Biochemist: The target is UPF0235 protein A2544_00525, from a candidate-phylum bacterium: MKVFVKAKPNAKENKIIPPPLRLVPENEEWYTVSVKEPPIESRANEAITKLLAEHFKVSRSQVRLISGATSKRKVFEIRK

The starting binder is an antibody Fv: VH: QITLKESGPTLVKPTQTLTLTCTVSGFSLTDYEIHWIRQPPGKALEWLGVIGKKGKKAYNAAFMSRLTITKDNSKNQVVLTMNNMDPVDTATYYCARLGDRQLPFAYWGQGTLVTVSS VL: DIQMTQSPSSLSASVGDRVTITCKASQDIIDWLAWYQQKPGKAPKLLIYDADTRATGVPDRFSGSGYGTDFTFTISSLQPEDIATYFCQQQRFVPVTFGQGTKLEIK

Folding the sequences together gives this model.
Amino acid sequence: MKVFVKAKPNAKENKIIPPPLRLVPENEEWYTVSVKEPPIESRANEAITKLLAEHFKVSRSQVRLISGATSKRKVFEIRK
Amino acid sequence: QITLKESGPTLVKPTQTLTLTCTVSGFSLTDYEIHWIRQPPGKALEWLGVIGKKGKKAYNAAFMSRLTITKDNSKNQVVLTMNNMDPVDTATYYCARLGDRQLPFAYWGQGTLVTVSS
Amino acid sequence: DIQMTQSPSSLSASVGDRVTITCKASQDIIDWLAWYQQKPGKAPKLLIYDADTRATGVPDRFSGSGYGTDFTFTISSLQPEDIATYFCQQQRFVPVTFGQGTKLEIK
């Protein structure tokens, strides 16, 4: 399944804020994910991967960044 | 090139039903939702509602009782119907599309001014 | 509904000036905030989304910042073509809501 993320690097704490209520059911659900790591691409992206794995109760190897490596708006895939 | 264009009457009498058509080009209505937004003269924009790419609808509660949005994917048309028009409904009516990845309203029609008076 | 309150309601400035407009949300909208430019008789144009990110093709003099409830829009060096009304929009809550606008004039 795809997980859409708005990244907030250099935050005071690591956290996931659930998406807003969707206007229509087919809208993408955008999580806001804050990480302490700096906006150095591999550092922040790895921290986000770890938080997503914990949140969805899957292993880190099941979570892949598929789009937006250098963007605040990222797309991850979770293989189950 | 992505375009949206509103068409319909510019004058409506109180109590009548307004019907506006948004004709789109450069993208498919099966891939993108269309919003309706209006702007009374000199006032803030007001979001009216949306029709999703699969035809699901959502309306602003303030207009919900008299508002219907429908579409025809093959004609590239989205239709706004608003019942029981009143002079306070005088506004410029826009159809708009979000940017990719649900960015805010990146594409707007030119708008059409609808005047409601006797 | 979330109220978006802009300040000031109108502003007069000279070419080359730094212009600052604020937008306050009645509830926490995180960074789900956009800024638009609207010239008379025209549709709005998206300038900033996610509080601080310029839309494609928007000049560098336009910028935004903020998080939560308090947001700022800045034109670093005002140009003659920047005469317009500017307004914010929140995208976290249904219905989406817009600020009342700030009319910017050149003196």
């Amino acid at each position: 399944m795809k997980v859409f993320v708005k990244a907030k690097p250099n935050a005071k704490e690591n956290k996931i804020i659930p998406p807003p209520l969707r206007l229509v059911p087919e809208n993408e659900e955008w999580y806001t994910v804050s990480v302490k790591e700096p906006p150095i691409e591999s550092r922040a992206n790895e921290a986000i991967t770890k938080l997503l794995a914990e949140h969805f109760k899957v292993s880190r190897s099941q979570v892949r960044l598929i789009s937006g490596a250098t963007s605040k708006r990222k797309v991850f895939e979770i293989r189950k | 090139q992505i375009t949206l264009k509103e068409s319909g009457p510019t004058l409506v009498k109180p109590t009548q039903t307004l019907t506006l058509t948004c004709t789109v080009s450069g993208f498919s209505l099966t891939d993108y939702e269309i919003h309706w937004i209006r702007q009374p003269p000199g006032k803030a924009l007001e979001w009216l509602g949306v029709i999703g790419k699969k035809g699901k609808k959502a309306y602003n509660a303030a207009f919900m009782s008299r508002l219907t949005i429908t579409k025809d994917n093959s004609k590239n048309q989205v239709v706004l119907t608003m019942n029981n028009m009143d002079p306070v409904d005088t506004a410029t009516y826009y159809c708009a599309r979000l940017g990719d990845r649900q960015l805010p309203f990146a594409y707007w029609g030119q708008g059409t001014l609808v005047t409601v008076s006797s | 509904d979330i109220q978006m309150t802009q300040s000031p309601s109108s502003l007069s400035a000279s070419v080359g000036d730094r212009v600052t407009i604020t937008c306050k949300a009645s509830q926490d909208i995180i960074d789900w905030l956009a800024w638009y430019q609207q010239k008379p008789g025209k549709a709005p144009k998206l300038l900033i989304y996610d509080a601080d990110t310029r839309a494609t093709g928007v000049p560098d003099r336009f910028s935004g910042s903020g998080y939560g409830t308090d947001f700022t829009f800045t034109i670093s060096s005002l140009q003659p073509e920047d005469i317009a009304t500017y307004f914010c929009q929140q995208q976290r809550f249904v219905p989406v809501t817009f600020g009342q606008g700030t009319k910017l004039e050149i003196k």

Where do they meet?

Structural biologist: All structures and binding outcomes here are computed predictions, not experimental results. Numbering runs sequentially along each chain; antibody residues are marked heavy or light, and the rest are the target's. The heavy chain meets a target loop spanning Leu23 to Glu28, while the light chain faces the basic Lys6, Lys8 and Lys72. Both reach Trp30 and Arg73.

Biochemist: The first candidate changes heavy lysine 53 to asparagine and heavy arginine 101 to lysine. What happens?

Structural biologist: Heavy Lys53 lies against Glu26 and heavy Arg101 against Trp30, with backbone hydrogen bonds to Glu26 and Arg73 respectively. Predicted binding is essentially unchanged, so the start remains our working design. Both bonds and the Trp30 contact survive, which may explain the tolerance.

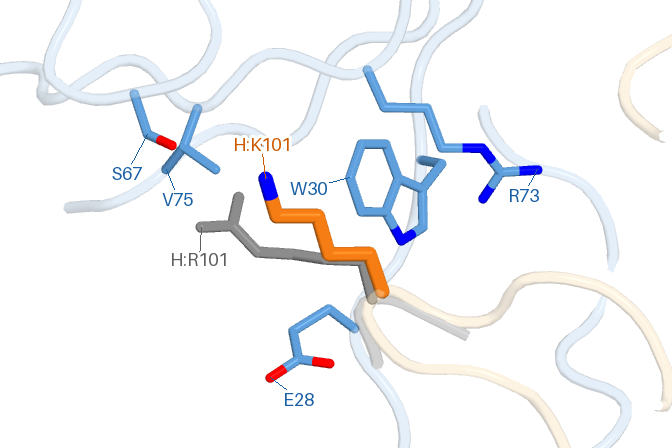
Heavy arginine 101 (gray) to lysine (orange), with target residues including Trp30 and Arg73 in blue. Throughout, dashed lines are the polar contacts of just the one model drawn; some don't hold up in repeat predictions, and the text doesn't count them.

Biochemist: What about light aspartate 52 to histidine with light threonine 53 to aspartate?

Structural biologist: Light Asp52 forms a salt bridge with Lys72, which light Thr53 only grazes. The pair is predicted to weaken binding. No reliable pose emerges, but an acid moved one position along may be unable to replace that bridge.

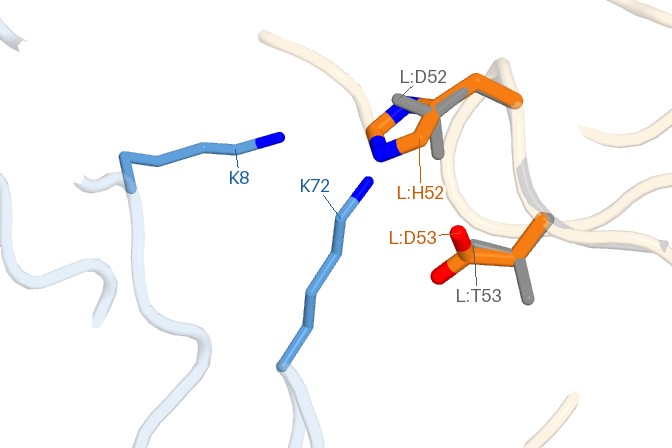
Light aspartate 52 to histidine and threonine 53 to aspartate, overlaid on the earlier pose near Lys8 and Lys72.

Biochemist: And heavy lysine 54 to histidine, light isoleucine 30 to methionine and light tryptophan 32 to phenylalanine?

Structural biologist: Heavy Lys54 has a backbone hydrogen bond to Glu26, light Ile30 touches Ile17, and light Trp32 rests against Lys6, Pro20 and Trp30. Predicted affinity is lower. The pose is uncertain; a smaller ring might cover less surface, though any of the three could be responsible.

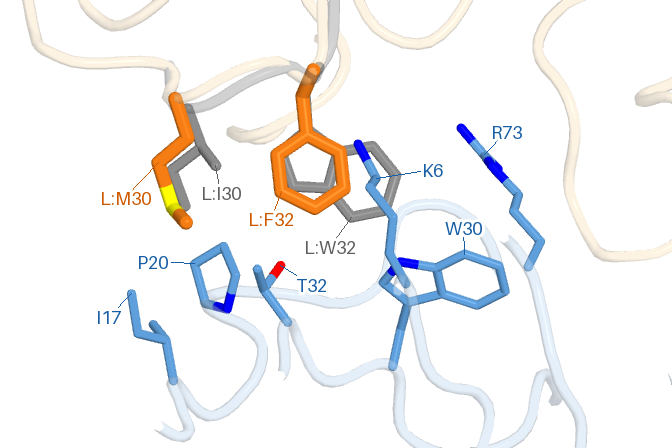
Light tryptophan 32 to phenylalanine and isoleucine 30 to methionine, near Lys6, Ile17, Pro20 and Trp30.

Biochemist: Suppose we change heavy arginine 101 to tyrosine, light isoleucine 30 to tyrosine and light tryptophan 32 to arginine?

Structural biologist: The original residues together cover Ile17, Pro20 and Trp30, and reach Lys6 and Arg73. Predicted binding is greatly reduced. Disruption of that largely nonpolar packing is plausible, but there is no dependable structure to show it.

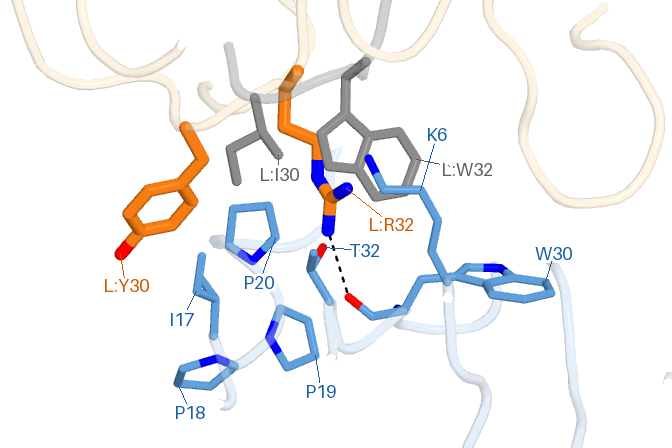
Light tryptophan 32 to arginine and isoleucine 30 to tyrosine, beside Ile17, Pro20 and Trp30.

Biochemist: How does light aspartate 50 to proline fare alone?

Structural biologist: That aspartate bridges to both Lys6 and Arg73. Its replacement is computed to be strongly unfavorable. The new contacts are unclear, but proline cannot pair with either charge and may also distort the loop.

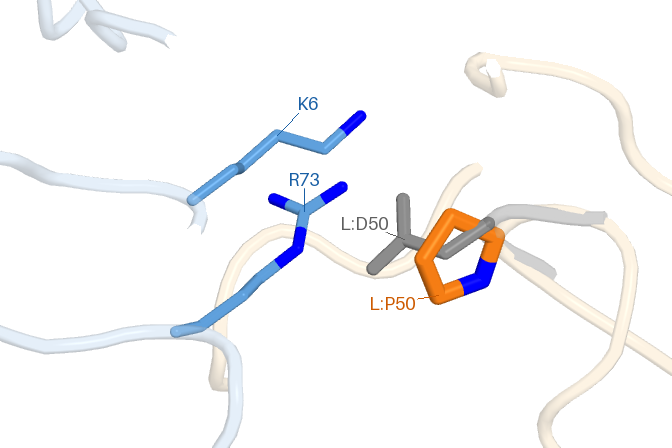
Light aspartate 50 to proline, overlaid on the earlier pose beside Lys6 and Arg73.

Biochemist: Take heavy arginine 101 to proline, heavy glutamine 102 to asparagine and light tryptophan 32 to arginine.

Structural biologist: Heavy Gln102 hydrogen-bonds to Asn27 and the Glu28 backbone, while the other two touch Trp30. Predicted affinity is much lower, with no trustworthy pose. Altering two partners of Trp30 could be costly, although the individual effects are entangled.

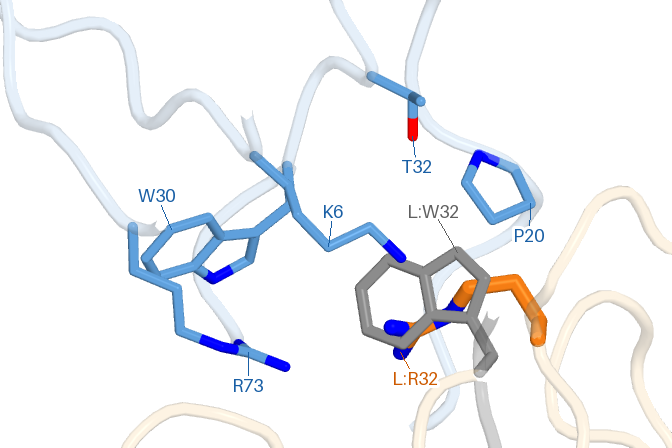
Light tryptophan 32 to arginine, with Lys6, Pro20 and Trp30.

Biochemist: What of heavy arginine 101 to glycine plus light aspartate 31 to glycine?

Structural biologist: The arginine contacts Trp30 and Arg73, and the aspartate pairs with Lys6 and Lys8. This candidate is predicted to weaken binding sharply. Its placement is unresolved, but glycines remove both side chains and probably loosen the loops.

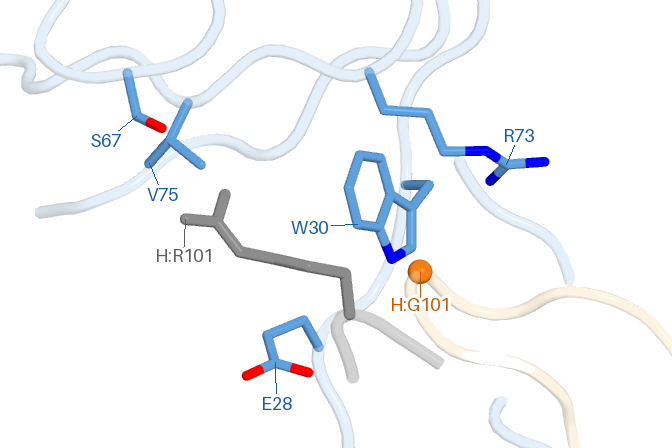
Heavy arginine 101 to glycine, near Glu28, Trp30 and Arg73.

Biochemist: And heavy arginine 101 to histidine with light aspartate 50 to glutamine?

Structural biologist: Both originals engage Arg73, with the arginine also on Trp30 and the aspartate on Lys6. The combination is computed to be highly unfavorable. Lacking a firm pose, I can only suspect that a neutral amide stands in poorly for the acid.

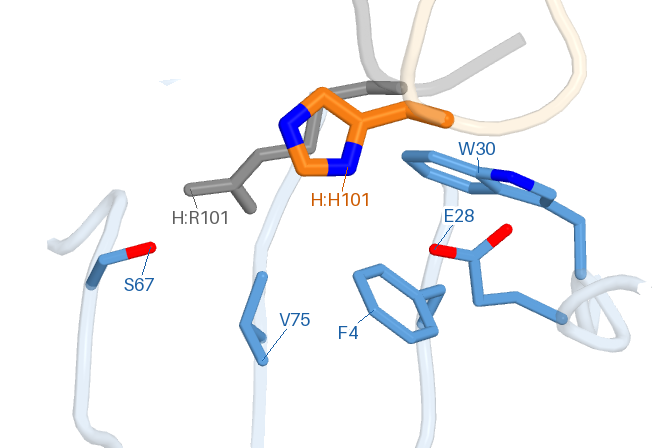
Heavy arginine 101 to histidine, near Phe4, Glu28 and Trp30.

Biochemist: How about heavy glutamate 33 to aspartate, heavy arginine 101 to glycine and light aspartate 50 to isoleucine?

Structural biologist: Heavy Glu33 only brushes Asn27; the other two hold Trp30, Arg73 and Lys6. Predicted binding is much reduced, and the geometry is uncertain. This again fits a need for light Asp50, without isolating it.

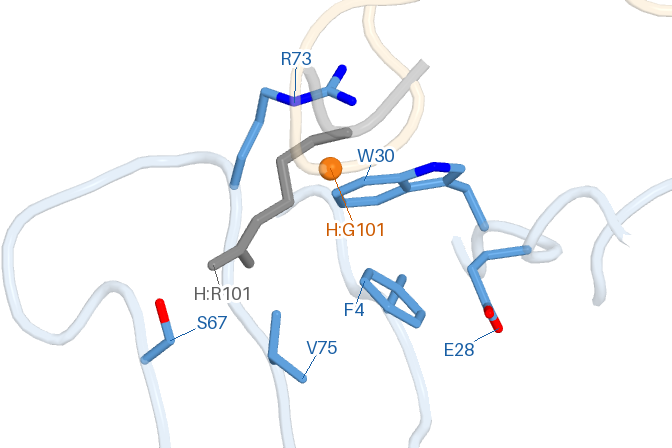
Heavy arginine 101 to glycine, with Phe4, Trp30 and Arg73.

Biochemist: What does light tryptophan 32 to arginine do by itself?

Structural biologist: It removes the ring lying against Lys6, Pro20 and Trp30. Predicted affinity is far lower, so this substitution could suffice to explain the earlier losses that included it. No clear pose results, but arginine probably cannot reproduce the indole's broad packing.

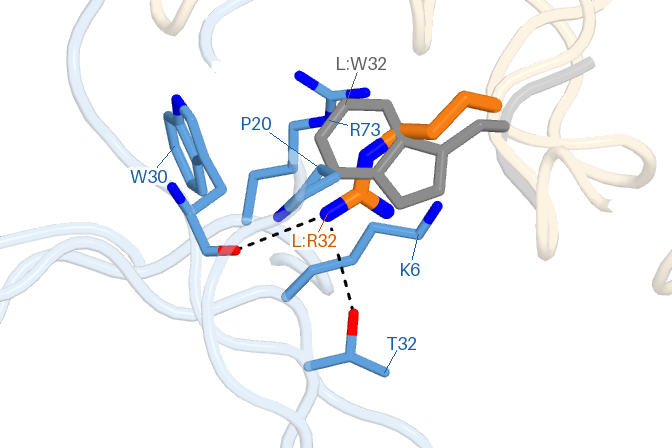
Light tryptophan 32 to arginine, among Lys6, Pro20, Trp30 and Arg73.

Biochemist: Consider heavy lysine 56 to asparagine with heavy glutamine 102 to asparagine.

Structural biologist: The lysine rests on Pro25 and Glu26, and the glutamine bonds to Asn27 and Glu28. Predicted binding is improved, and this becomes the working design. Heavy Asn56 adds contact with Val24 and a hydrogen bond to Glu26. Heavy Asn102 shifts to Trp30, while heavy Glu33 takes up a hydrogen bond to Asn27. A closer fit to the target loop may be the reason, though neither substitution can claim it alone.

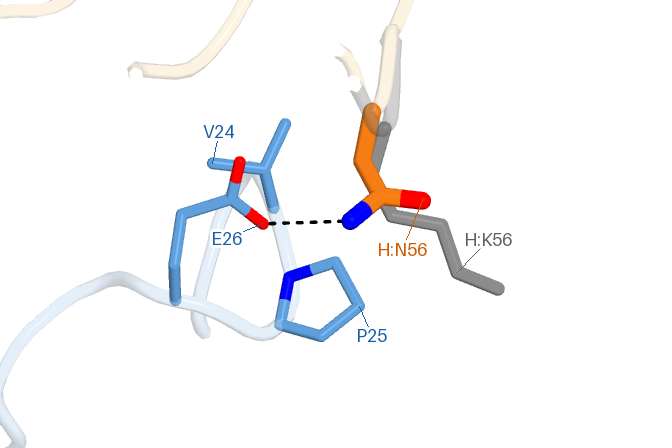
Heavy lysine 56 to asparagine, beside Val24, Pro25 and Glu26.

Biochemist: From there, what about light aspartate 31 to isoleucine and light arginine 92 to lysine?

Structural biologist: Light Asp31 pairs with Lys6 and Lys8, and light Arg92 leans on Pro20. Together the substitutions are predicted to weaken binding greatly. The complex is poorly defined, and lost charge pairing is a likely but unproven cause.

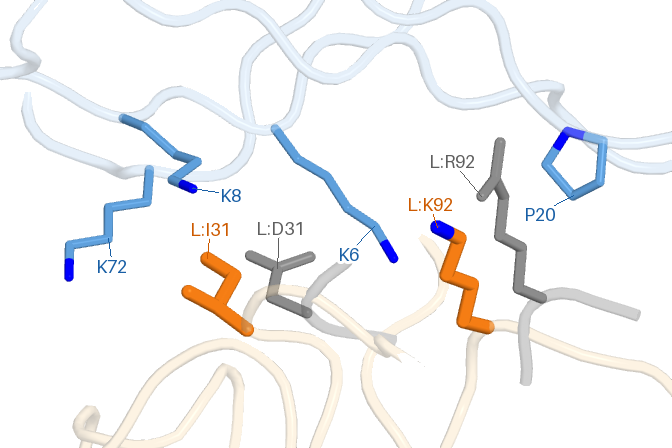
Light aspartate 31 to isoleucine and arginine 92 to lysine, near Lys6, Lys8 and Pro20.

Biochemist: And light tryptophan 32 to tyrosine?

Structural biologist: The tryptophan still touches Lys6, Pro20 and Trp30. Tyrosine is computed to be very unfavorable and yields no convincing pose. Alongside the phenylalanine and arginine candidates, this suggests that the indole's size and shape matter beyond simply being aromatic.

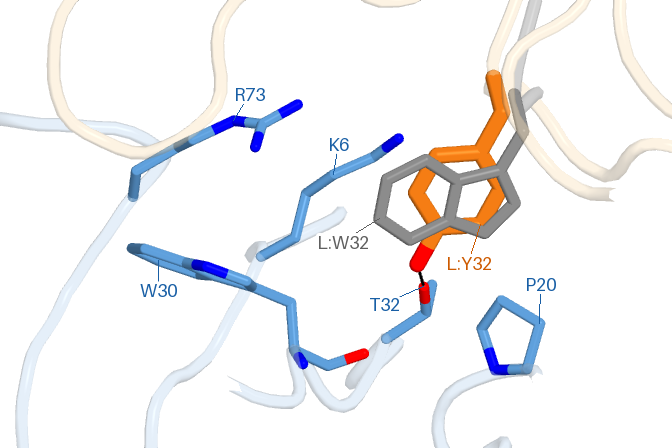
Light tryptophan 32 to tyrosine, with Lys6, Pro20 and Trp30.

Biochemist: What happens with heavy arginine 101 to leucine?

Structural biologist: Here the arginine lies against Trp30 and Arg73 and hydrogen-bonds to the latter's backbone. Leucine is predicted to strengthen binding and joins the working design. It retains both packing contacts and its own backbone bond to Arg73. Nonpolar bulk seems sufficient, and removing a positive charge beside Arg73 may help in this setting.

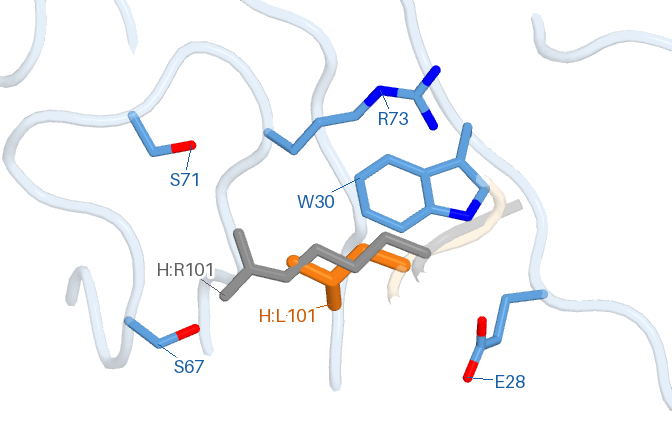
Heavy arginine 101 to leucine, beside Trp30 and Arg73.

Biochemist: Suppose we combine heavy leucine 101 to arginine, heavy asparagine 102 to glutamine and light isoleucine 30 to leucine?

Structural biologist: Both heavy residues contact Trp30 and Arg73, and light Ile30 touches Ile17. Predicted affinity is higher, so all three carry forward. The restored heavy Arg101 now forms a salt bridge with Glu28 and backbone bonds to Trp30 and Arg73, while heavy Gln102 lies against Asn27 and Trp30. Light Leu30 reaches Thr32 as well as Ile17, although light Asp31 loses its bridge to Lys8. The added contacts may outweigh that loss, but the credit belongs to the set.

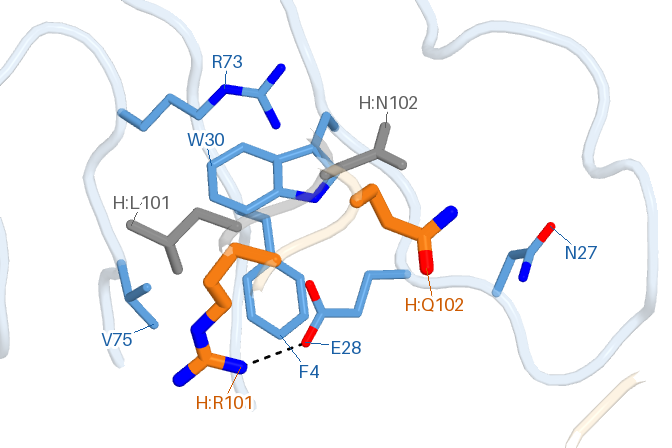
Heavy leucine 101 to arginine and asparagine 102 to glutamine, near Asn27, Glu28, Trp30 and Arg73.

Biochemist: How do heavy valine 50 to alanine and light leucine 30 to tyrosine compare?

Structural biologist: The valine touches Leu23, and the leucine spans Ile17 and Thr32. Predicted binding is sharply reduced. Heavy Ala50 no longer reaches Leu23, light Tyr30 keeps only Ile17, and heavy Arg101 loses its Glu28 bridge. Other contacts come and go, with light Asp31 trading Lys72 for Lys8. Poorer nonpolar fit at either substituted position could be responsible.

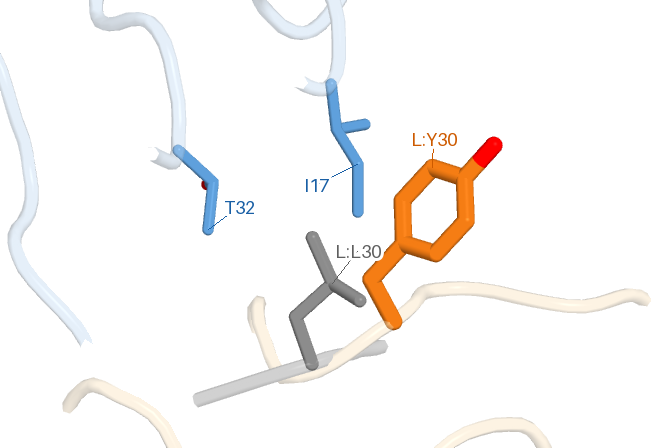
Light leucine 30 to tyrosine, beside Ile17 and Thr32.

Biochemist: What about heavy asparagine 56 to leucine?

Structural biologist: The asparagine lies along Val24, Pro25 and Glu26, hydrogen-bonding to Glu26. Leucine is computed to be unfavorable. It loses Val24 and bonds to Glu26 only through its backbone, and the bond from heavy Glu33 to Asn27 disappears. A compact polar side chain seems to suit this spot better.

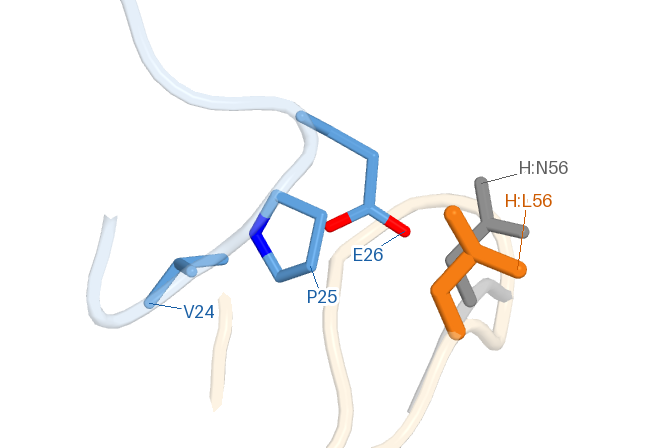
Heavy asparagine 56 to leucine, with Val24, Pro25 and Glu26.

Biochemist: And heavy arginine 101 to proline, heavy leucine 103 to phenylalanine and light threonine 53 to serine?

Structural biologist: Heavy Arg101 engages Glu28, Trp30 and Arg73, heavy Leu103 rests on Arg73, and light Thr53 skims Lys72. Predicted affinity is far lower. Heavy Pro101 touches Trp30 and Arg73 but makes neither the salt bridge nor the backbone bonds. Heavy Phe103 scarcely reaches Arg73, and light Ser53 has no lasting contact. Proline's missing backbone NH may contribute, though it is never tested alone.

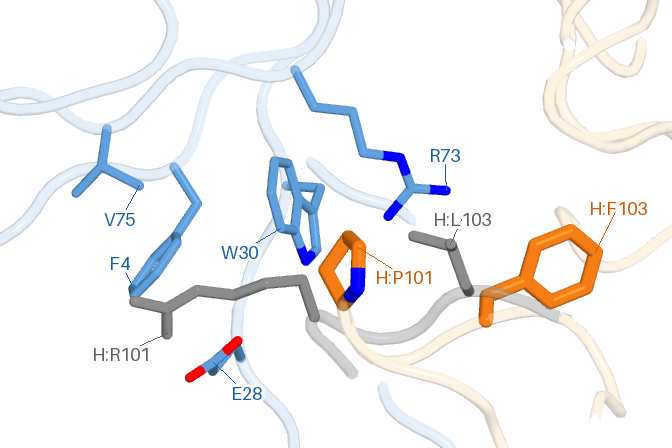
Heavy arginine 101 to proline and leucine 103 to phenylalanine, near Glu28, Trp30 and Arg73.

Biochemist: Which design comes out best overall?

Structural biologist: The working design with heavy Asn56 and light Leu30: VH: QITLKESGPTLVKPTQTLTLTCTVSGFSLTDYEIHWIRQPPGKALEWLGVIGKKGNKAYNAAFMSRLTITKDNSKNQVVLTMNNMDPVDTATYYCARLGDRQLPFAYWGQGTLVTVSS VL: DIQMTQSPSSLSASVGDRVTITCKASQDILDWLAWYQQKPGKAPKLLIYDADTRATGVPDRFSGSGYGTDFTFTISSLQPEDIATYFCQQQRFVPVTFGQGTKLEIK

Those are its only differences from the start, yet predicted binding is greatly improved, and the interface is modelled with confidence.

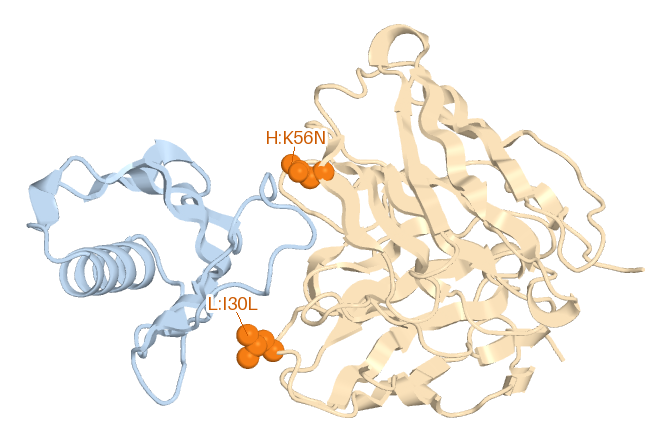
The final complex, with the target pale blue, the binder pale orange and side chains differing from the start as orange spheres.

Biochemist: So what does this target want from a binder?

Structural biologist: The predictions favor acids at light 31, 50 and 52 facing Lys6, Lys72 and Arg73, and tryptophan at light 32 against Lys6, Pro20 and Trp30. They favor aliphatic packing from light Leu30 on Ile17 and Thr32, heavy Val50 on Leu23 and heavy Leu103 on Arg73, though that evidence comes from combined substitutions. At heavy 56 they prefer asparagine, bonding to Glu26. Heavy 101 accommodates arginine, leucine and apparently lysine, each covering Trp30 while keeping a backbone bond to Arg73. They argue against removing the light-chain acids or replacing light Trp32, even with another aromatic, and more tentatively against glycine, proline or aromatic rings at heavy 101 and tyrosine at light 30.